Student: The target is a DUF2690 domain-containing protein from Thermomonosporaceae, possibly just one domain of it.

Target sequence: MATATAAEAAAAPRSSAACTNAAGKYHGNVVGSHALVGYDSQGRPMEEGGTVKVWHSAACGTLWARVVKRAKYKDVARDTGISIDFYNTDLQRDDYLSSYAMTQGALETRAVPVGAHGSAQVGAAFLGDYEYTADQTVTF

Starting minibinder: MRTREEVREMAKDEMGYTEVHINPVLDKDGRRLLFVDAKKYEPTPAGDERLVRSYFFFEEAEQ

A model of the two together, with the target as the first chain:
Amino acid sequence: MATATAAEAAAAPRSSAACTNAAGKYHGNVVGSHALVGYDSQGRPMEEGGTVKVWHSAACGTLWARVVKRAKYKDVARDTGISIDFYNTDLQRDDYLSSYAMTQGALETRAVPVGAHGSAQVGAAFLGDYEYTADQTVTF
Amino acid sequence: MRTREEVREMAKDEMGYTEVHINPVLDKDGRRLLFVDAKKYEPTPAGDERLVRSYFFFEEAEQ
Repeated sequence: MATATAAEAAAAPRSSAACTNAAGKYHGNVVGSHALVGYDSQGRPMEEGGTVKVWHSAACGTLWARVVKRAKYKDVARDTGISIDFYNTDLQRDDYLSSYAMTQGALETRAVPVGAHGSAQVGAAFLGDYEYTADQTVTF
Repeated sequence: MRTREEVREMAKDEMGYTEVHINPVLDKDGRRLLFVDAKKYEPTPAGDERLVRSYFFFEEAEQ
């Protein structure tokens, strides 16, 4: 039964030229933008460490996210993660993507199949002077 | 250092998270890490629930 759902390729691969730019980035409009906030041991917000943005393309039915860190972290590799909870329109079920790298500056996910309209929960974290985190629900 | 089982038990039993994703990953030096995305839902004064979500990074120990 799982193969029948996967074989129903109503949503073509979203890496095609119609769904990526010349640099290989996925097309879309920003549907969310939130600061990653660092907290102390008592849960008090101390500072922002970066920003996570979420893009959505209605034409491609795709969503992806990117974290960009403050300048102080642009040249220093740090543990960085992004998570997406979404309804997978190819599989017709709730699904989950995580992306991780120990990376300088930025991290982005691959595109996930969310359809032309819906919502997703997107979170991000990286380790710097604090553990910086963000979490948001985006509607598209 | 923690095993995946220890992380799951700590997140669920000690910290009260109800949904836990444990994502095994490698850093640039080949160290095994766990990128953990943990969620719980807490009641609000309005009578609904709000998401409380936490991320953790742990060095993975061998099980």

Tutor: Every structure here, and every rise, fall or tie in binding, is a computed estimate rather than a measurement.

Student: Up, down or flat: how does the binder edit F35L affect binding?

Tutor: Down, by prediction. F35, on the binder's second strand, rests against target G81 and S98, and the leucine variant has no reliable placement on the target. Such small residues leave a shallow surface, which a flat ring probably covers better than a shorter, branched side chain. F35 stays.

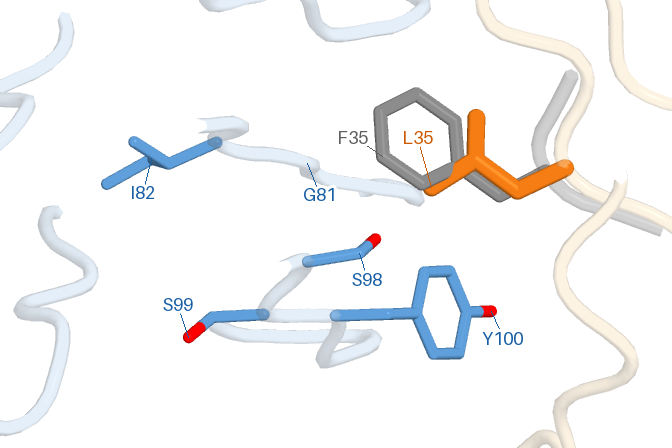
F35L beside target G81, S98 and Y100, with the old side chain gray, the new one orange and target residues blue. Only one of the repeated predictions is pictured each time, with dashes for its possible hydrogen bonds; the description keeps to bonds found in a majority of the models.

Student: I only have budget for variants that improve binding. Does R53E/F57M qualify?

Tutor: It doesn't; predicted binding falls. Both sit on the binder's third strand. R53 hydrogen-bonds to target S83 and forms salt bridges with D85 and D135, while F57 lies against target D79, Y100, A125 and L127. Glutamate would face like charges, and methionine gives up the ring. The variant's position is uncertain, and either edit could be responsible.

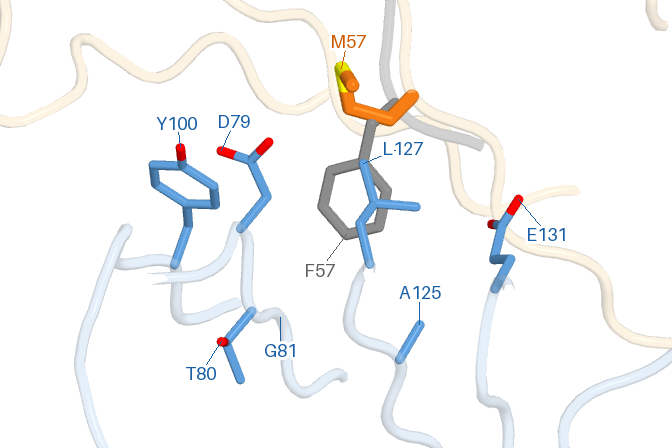
F57M near target D79, Y100, A125 and L127, with the variant laid onto the earlier design's pose.

Student: How does R8E compare with the running best?

Tutor: It probably underperforms. R8 is in the binder's helix and makes no lasting contact with the target, yet reversing its charge leaves no dependable model of the complex. The contacts don't explain this.

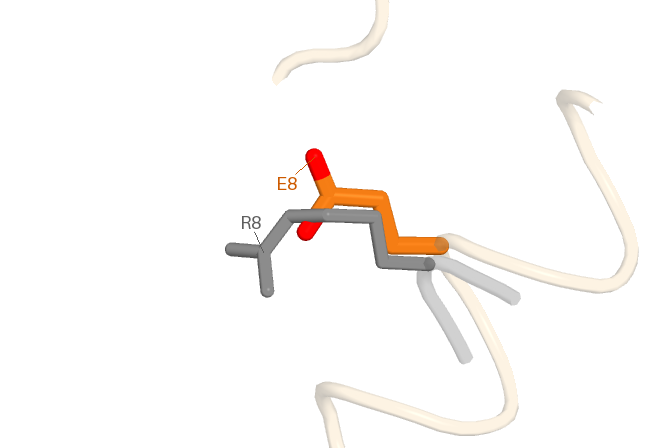
R8E, with no target residue close enough to draw.

Student: Up, down or flat for R53Q/F56G/F57W?

Tutor: Down in the prediction, with no clear placement. Glutamine can hydrogen-bond but lacks R53's charge for target D85 and D135. Binder F56 only grazes target E131, though glycine tends to destabilize a strand, and tryptophan needs more room than F57. These possible costs can't be separated.

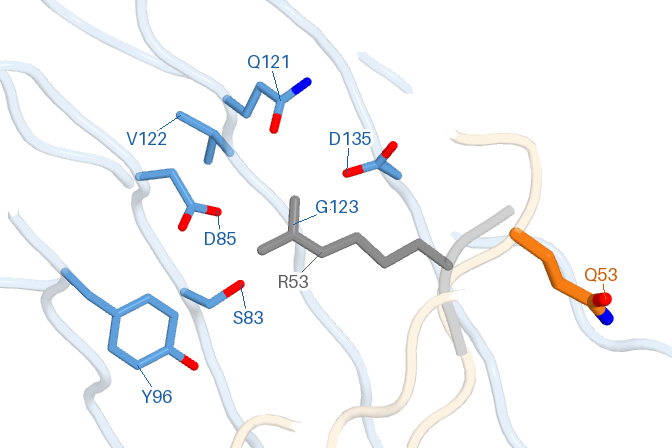
R53Q near target S83, D85 and D135, with the variant laid onto the earlier design's pose.

Student: Does D29N earn a place in my budget?

Tutor: It does; predicted binding goes up. Position 29 is in a binder loop, and neither side chain holds a contact with the target. Removing a negative charge might help near a face carrying several aspartates, but no contact shows that. D29N is carried forward into the running best.

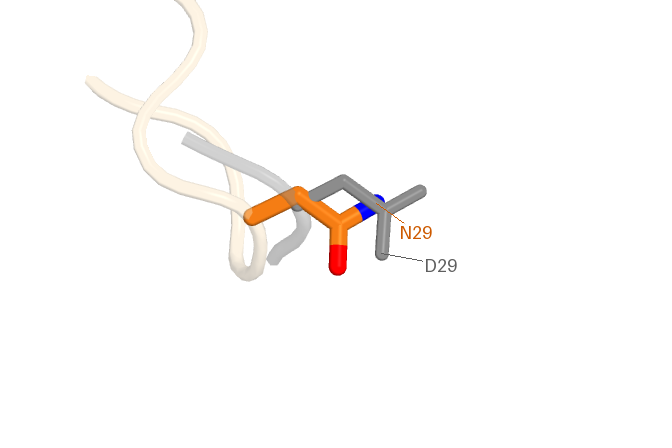
D29N, with no target residue within drawing range.

Student: Evaluate H21E/F56L/F57L against that running best.

Tutor: It probably underperforms by a wide margin. H21, on the binder's first strand, leans on target Y96, F56 brushes target E131, and F57 meets target D79, Y100 and L127. The variant replaces all of these rings and has no trustworthy pose. Lost ring surface is a plausible cause, but no single edit can be blamed.

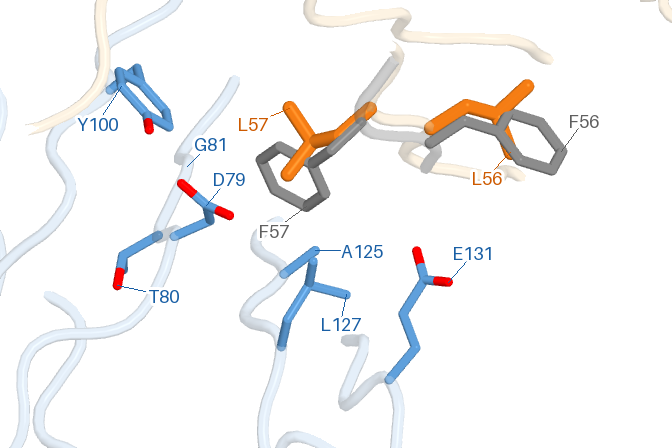
F57L and F56L near target Y100, L127 and E131, with the variant laid onto the earlier design's pose.

Student: Which way does Y55F move binding?

Tutor: Sharply down, as modelled. Binder Y55, on the third strand, lays its ring over target G123, A125 and T133 and hydrogen-bonds to S83. Phenylalanine keeps the ring but lacks the hydroxyl, and the variant can't be placed with confidence. That suggests the hydroxyl helps hold the binder in position.

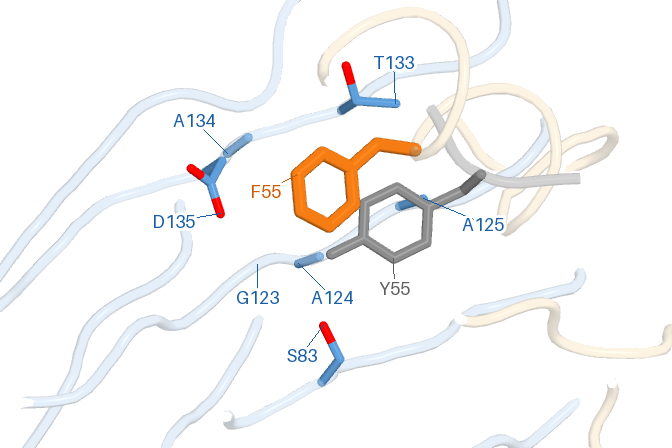
Y55F near target S83, G123, A125 and T133, with the variant laid onto the earlier design's pose.

Student: Is N23H worth paying for?

Tutor: No; expected binding drops steeply. N23, on the binder's first strand, sits against target S98 and hydrogen-bonds to it. Histidine can form hydrogen bonds too, but its bulkier ring may not suit the spacing that the small amide fits. No reliable pose emerges, so N23 stays.

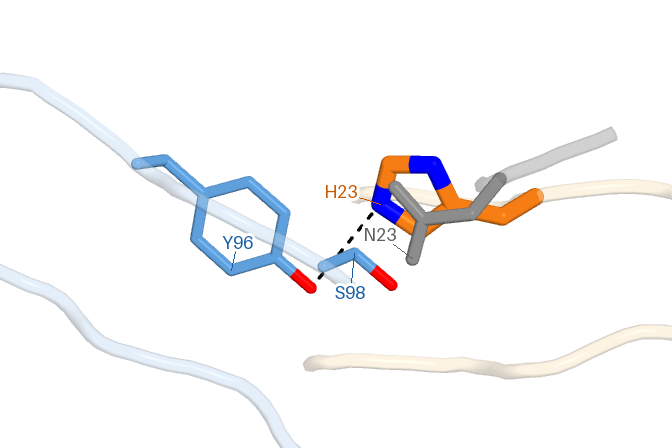
N23H beside target Y96 and S98.

Student: How does K12R/D13E/L26E measure up to the running best?

Tutor: It probably outperforms it. The helix edits at 12 and 13 keep their charges and have no steady target contact before or after. On the first strand, E26 only skims target Y100, as L26 does. Elsewhere, binder F57 gains contact with target A125, while binder K28 loses contact with target M102. The binder may settle a little differently, but no edit can be singled out. All three are carried forward.

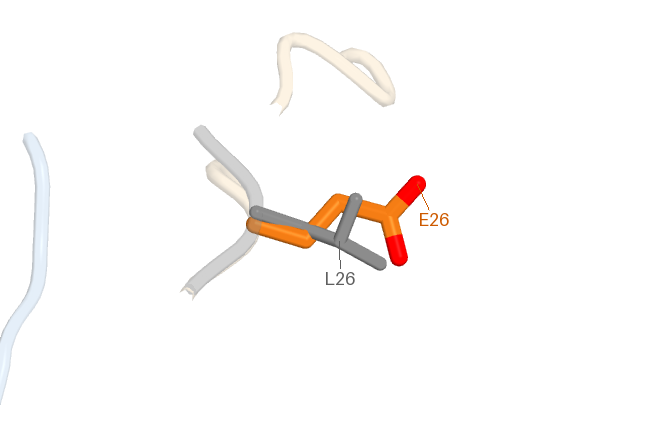
L26E, with no target residue near enough to show.

Student: Up, down or flat with E26R/L33F?

Tutor: Far down, by prediction, and the pose becomes uncertain. Binder E26 has only a glancing contact with target Y100, and L33, on the second strand, lightly touches target D79 and Y100. One edit reverses a charge and the other adds bulk, and this variant alone can't tell which matters.

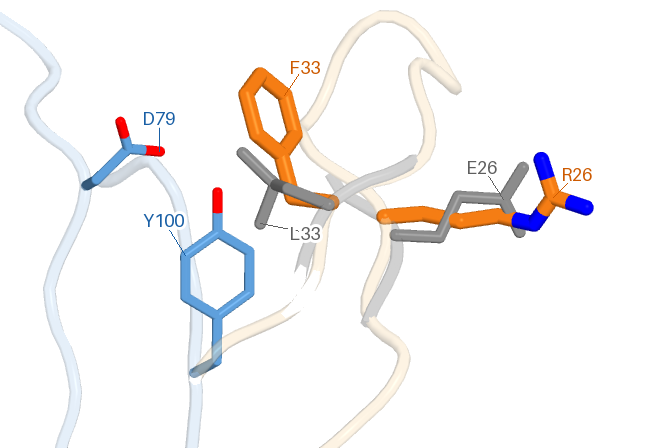
L33F and E26R, with target D79 and Y100.

Student: Would D27S/Y55F qualify for my budget?

Tutor: It wouldn't; computed binding falls a long way, with no dependable placement. D27, on the binder's first strand, just reaches target Y100 and M102. Y55F again removes the hydroxyl that bonds to target S83. Since Y55F alone costs heavily in the earlier design, this says little about serine at 27.

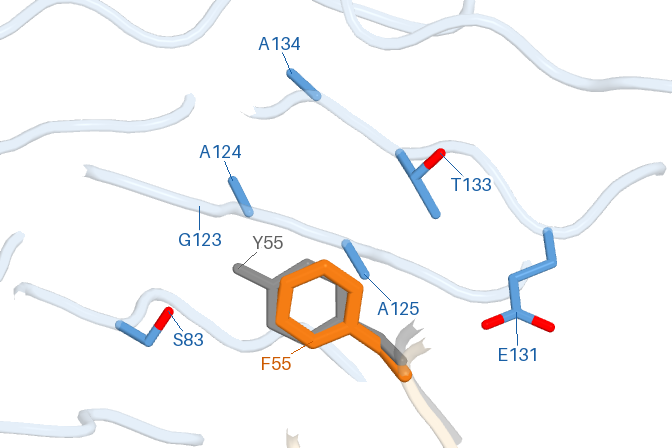
Y55F near target S83, G123, A125 and T133.

Student: Then evaluate Y55F by itself on the current running best.

Tutor: It probably underperforms, though this time the complex is modelled clearly enough to read. F55 covers target G123, A124, A125 and T133, and binder N23 picks up a hydrogen bond to target Y96, but position 55 loses its bond to target S83. The ring still fits, so the missing hydroxyl is the likeliest cost. Y55 stays.

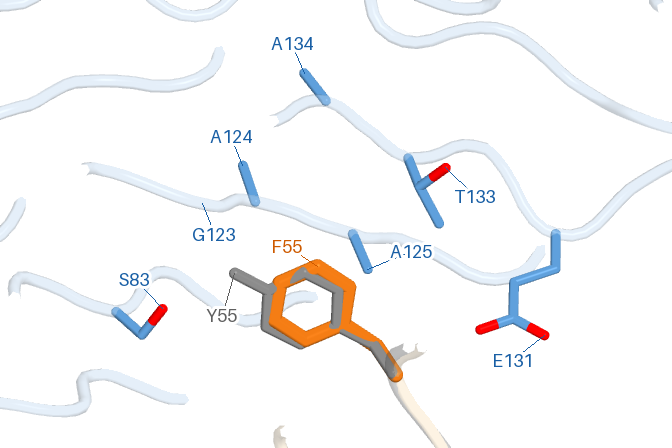
Y55F with target S83, G123, A124, A125 and T133.

Student: Does A11L/L34F send binding up, down or nowhere?

Tutor: Up, according to the prediction. Position 11 is in the binder's helix and 34 is on its second strand, and neither keeps a target contact before or after. The gains appear elsewhere: binder D27 and K28 now rest on target M102, and binder Y55 presses against target S83. The larger hydrophobic side chains may fill out the binder's core and steady its sheet, though that is an inference about the pair. Both join the running best.

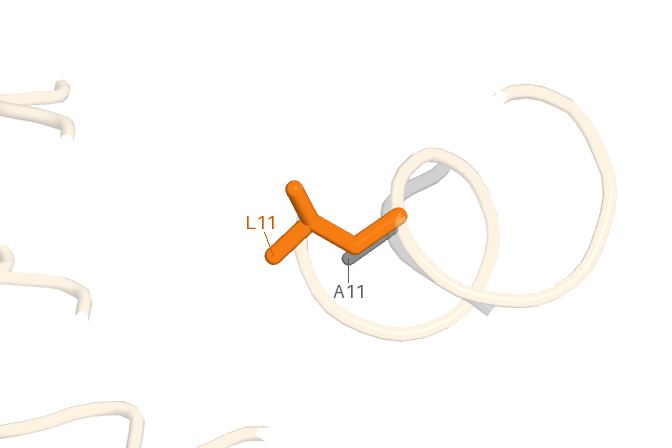
A11L, with no target residue close enough to appear.

Student: Should I spend on L33F alone?

Tutor: No; predicted binding is much weaker. In the running best, binder L33 nestles against target Y100, whereas F33 hardly reaches it. Binder D27 also loses its close contact with target Y100, K28 leaves target M102, and R31 loses a salt bridge to target D79. Like charges end up close together, with binder E19 near target D85 and binder D27 near target D79. The larger ring seems to fit poorly and shift this edge of the interface.

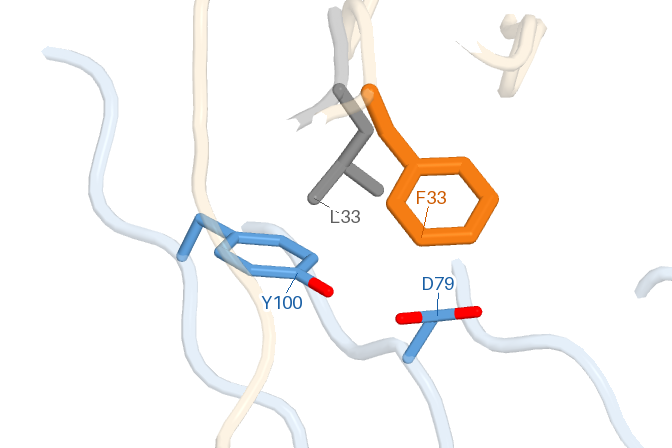
L33F beside target D79 and Y100.

Student: How does V25L/L51H fare against the running best?

Tutor: It probably does far worse, and its position on the target is unresolved. V25, on the binder's first strand, sits against target Y100, while L51, on the third, only brushes target D135. Leucine might crowd Y100, and it favors strands less than valine does. Histidine makes 51 more polar. Either could be the cause.

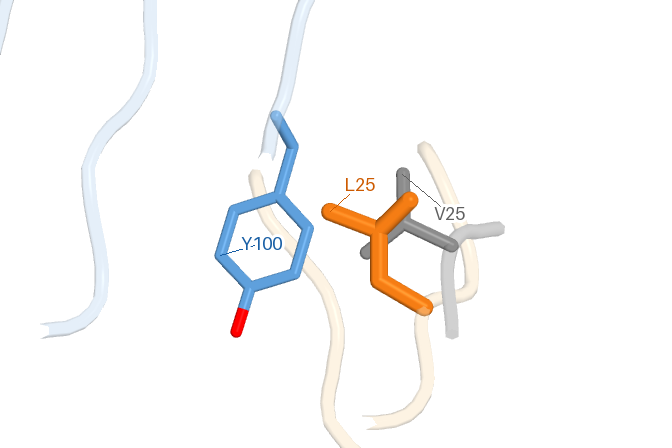
V25L next to target Y100.

Student: Up, down or flat for R31Y/F57W?

Tutor: Steeply down, as computed, without a convincing pose. Tyrosine can't replace the salt bridge from R31, on the binder's second strand, to target D79. Binder F57 is by now surrounded by target D79, T80, Y100, A125, F126 and L127, where tryptophan may be too large. The edits come together, so neither explanation is established.

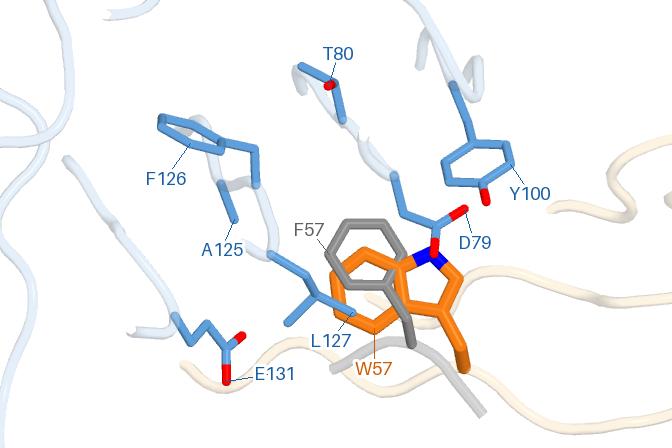
F57W among target D79, T80, Y100, A125, F126 and L127.

Student: Does E26R on its own make the budget?

Tutor: It doesn't; predicted binding is about flat. R26 skims target Y100 just as E26 does, and binder F35 gains contact with Y100 to no clear benefit. Position 26 appears to tolerate either charge, which points to L33F as the likelier problem in E26R/L33F. The running best keeps E26.

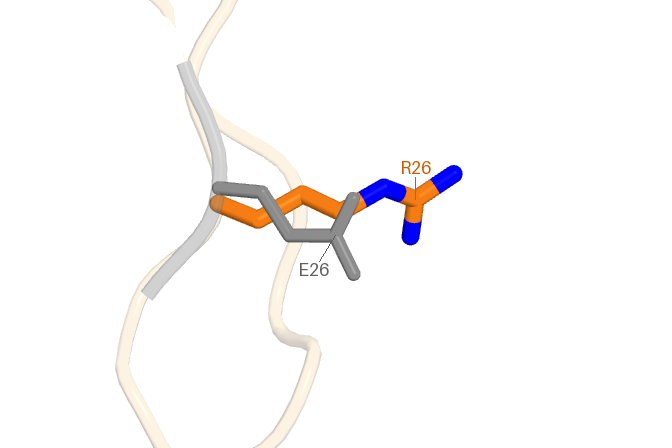
E26R, with no target residue in drawing range.

Student: Which design comes out best overall?

Tutor: The one carrying A11L/K12R/D13E/L26E/D29N/L34F. It is predicted to bind far better than the start, with a confidently modelled interface. None of those edited side chains makes a substantial target contact, so they probably help indirectly.

Final sequence: MRTREEVREMLREEMGYTEVHINPVEDKNGRRLFFVDAKKYEPTPAGDERLVRSYFFFEEAEQ

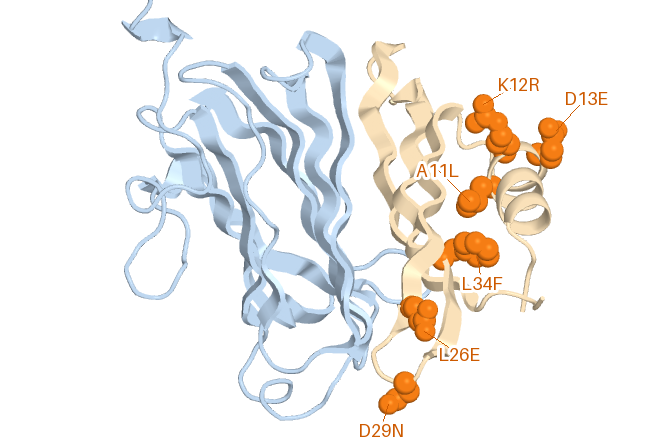
The whole final complex, with the target pale blue, the binder pale orange and the side chains that differ from the start as orange spheres.

Student: So what does this target want from a binder?

Tutor: The predictions favor a sheet that lays aromatic rings over the small residues of the target's strands. Binder F35 covers target G81, I82 and S98, and F57 sits among target Y100, A125, F126 and L127. Binder Y55 covers target G123, A125 and T133, with a hydroxyl for S83. Around target Y100, they favor moderate aliphatic side chains, V25 and L33, while the neighboring binder D27 and K28 reach target M102.

Polar and charged groups complete the fit. Binder N23 offers a small amide to target S98, and binder H21 and D37 meet target Y96. Positive side chains answer the target's aspartates: R31 pairs with D79, K39 with D85, and R53 with D85 and D135.

Single edits argue against leucine at 35, histidine at 23, phenylalanine at 33 or 55, and glutamate at 8. Replacing H21, V25, R31, R53 or F57 also looks risky, though that evidence comes only from combined edits. The predictions favor keeping the contacting side chains and refining the helix, loop and strand positions that support them.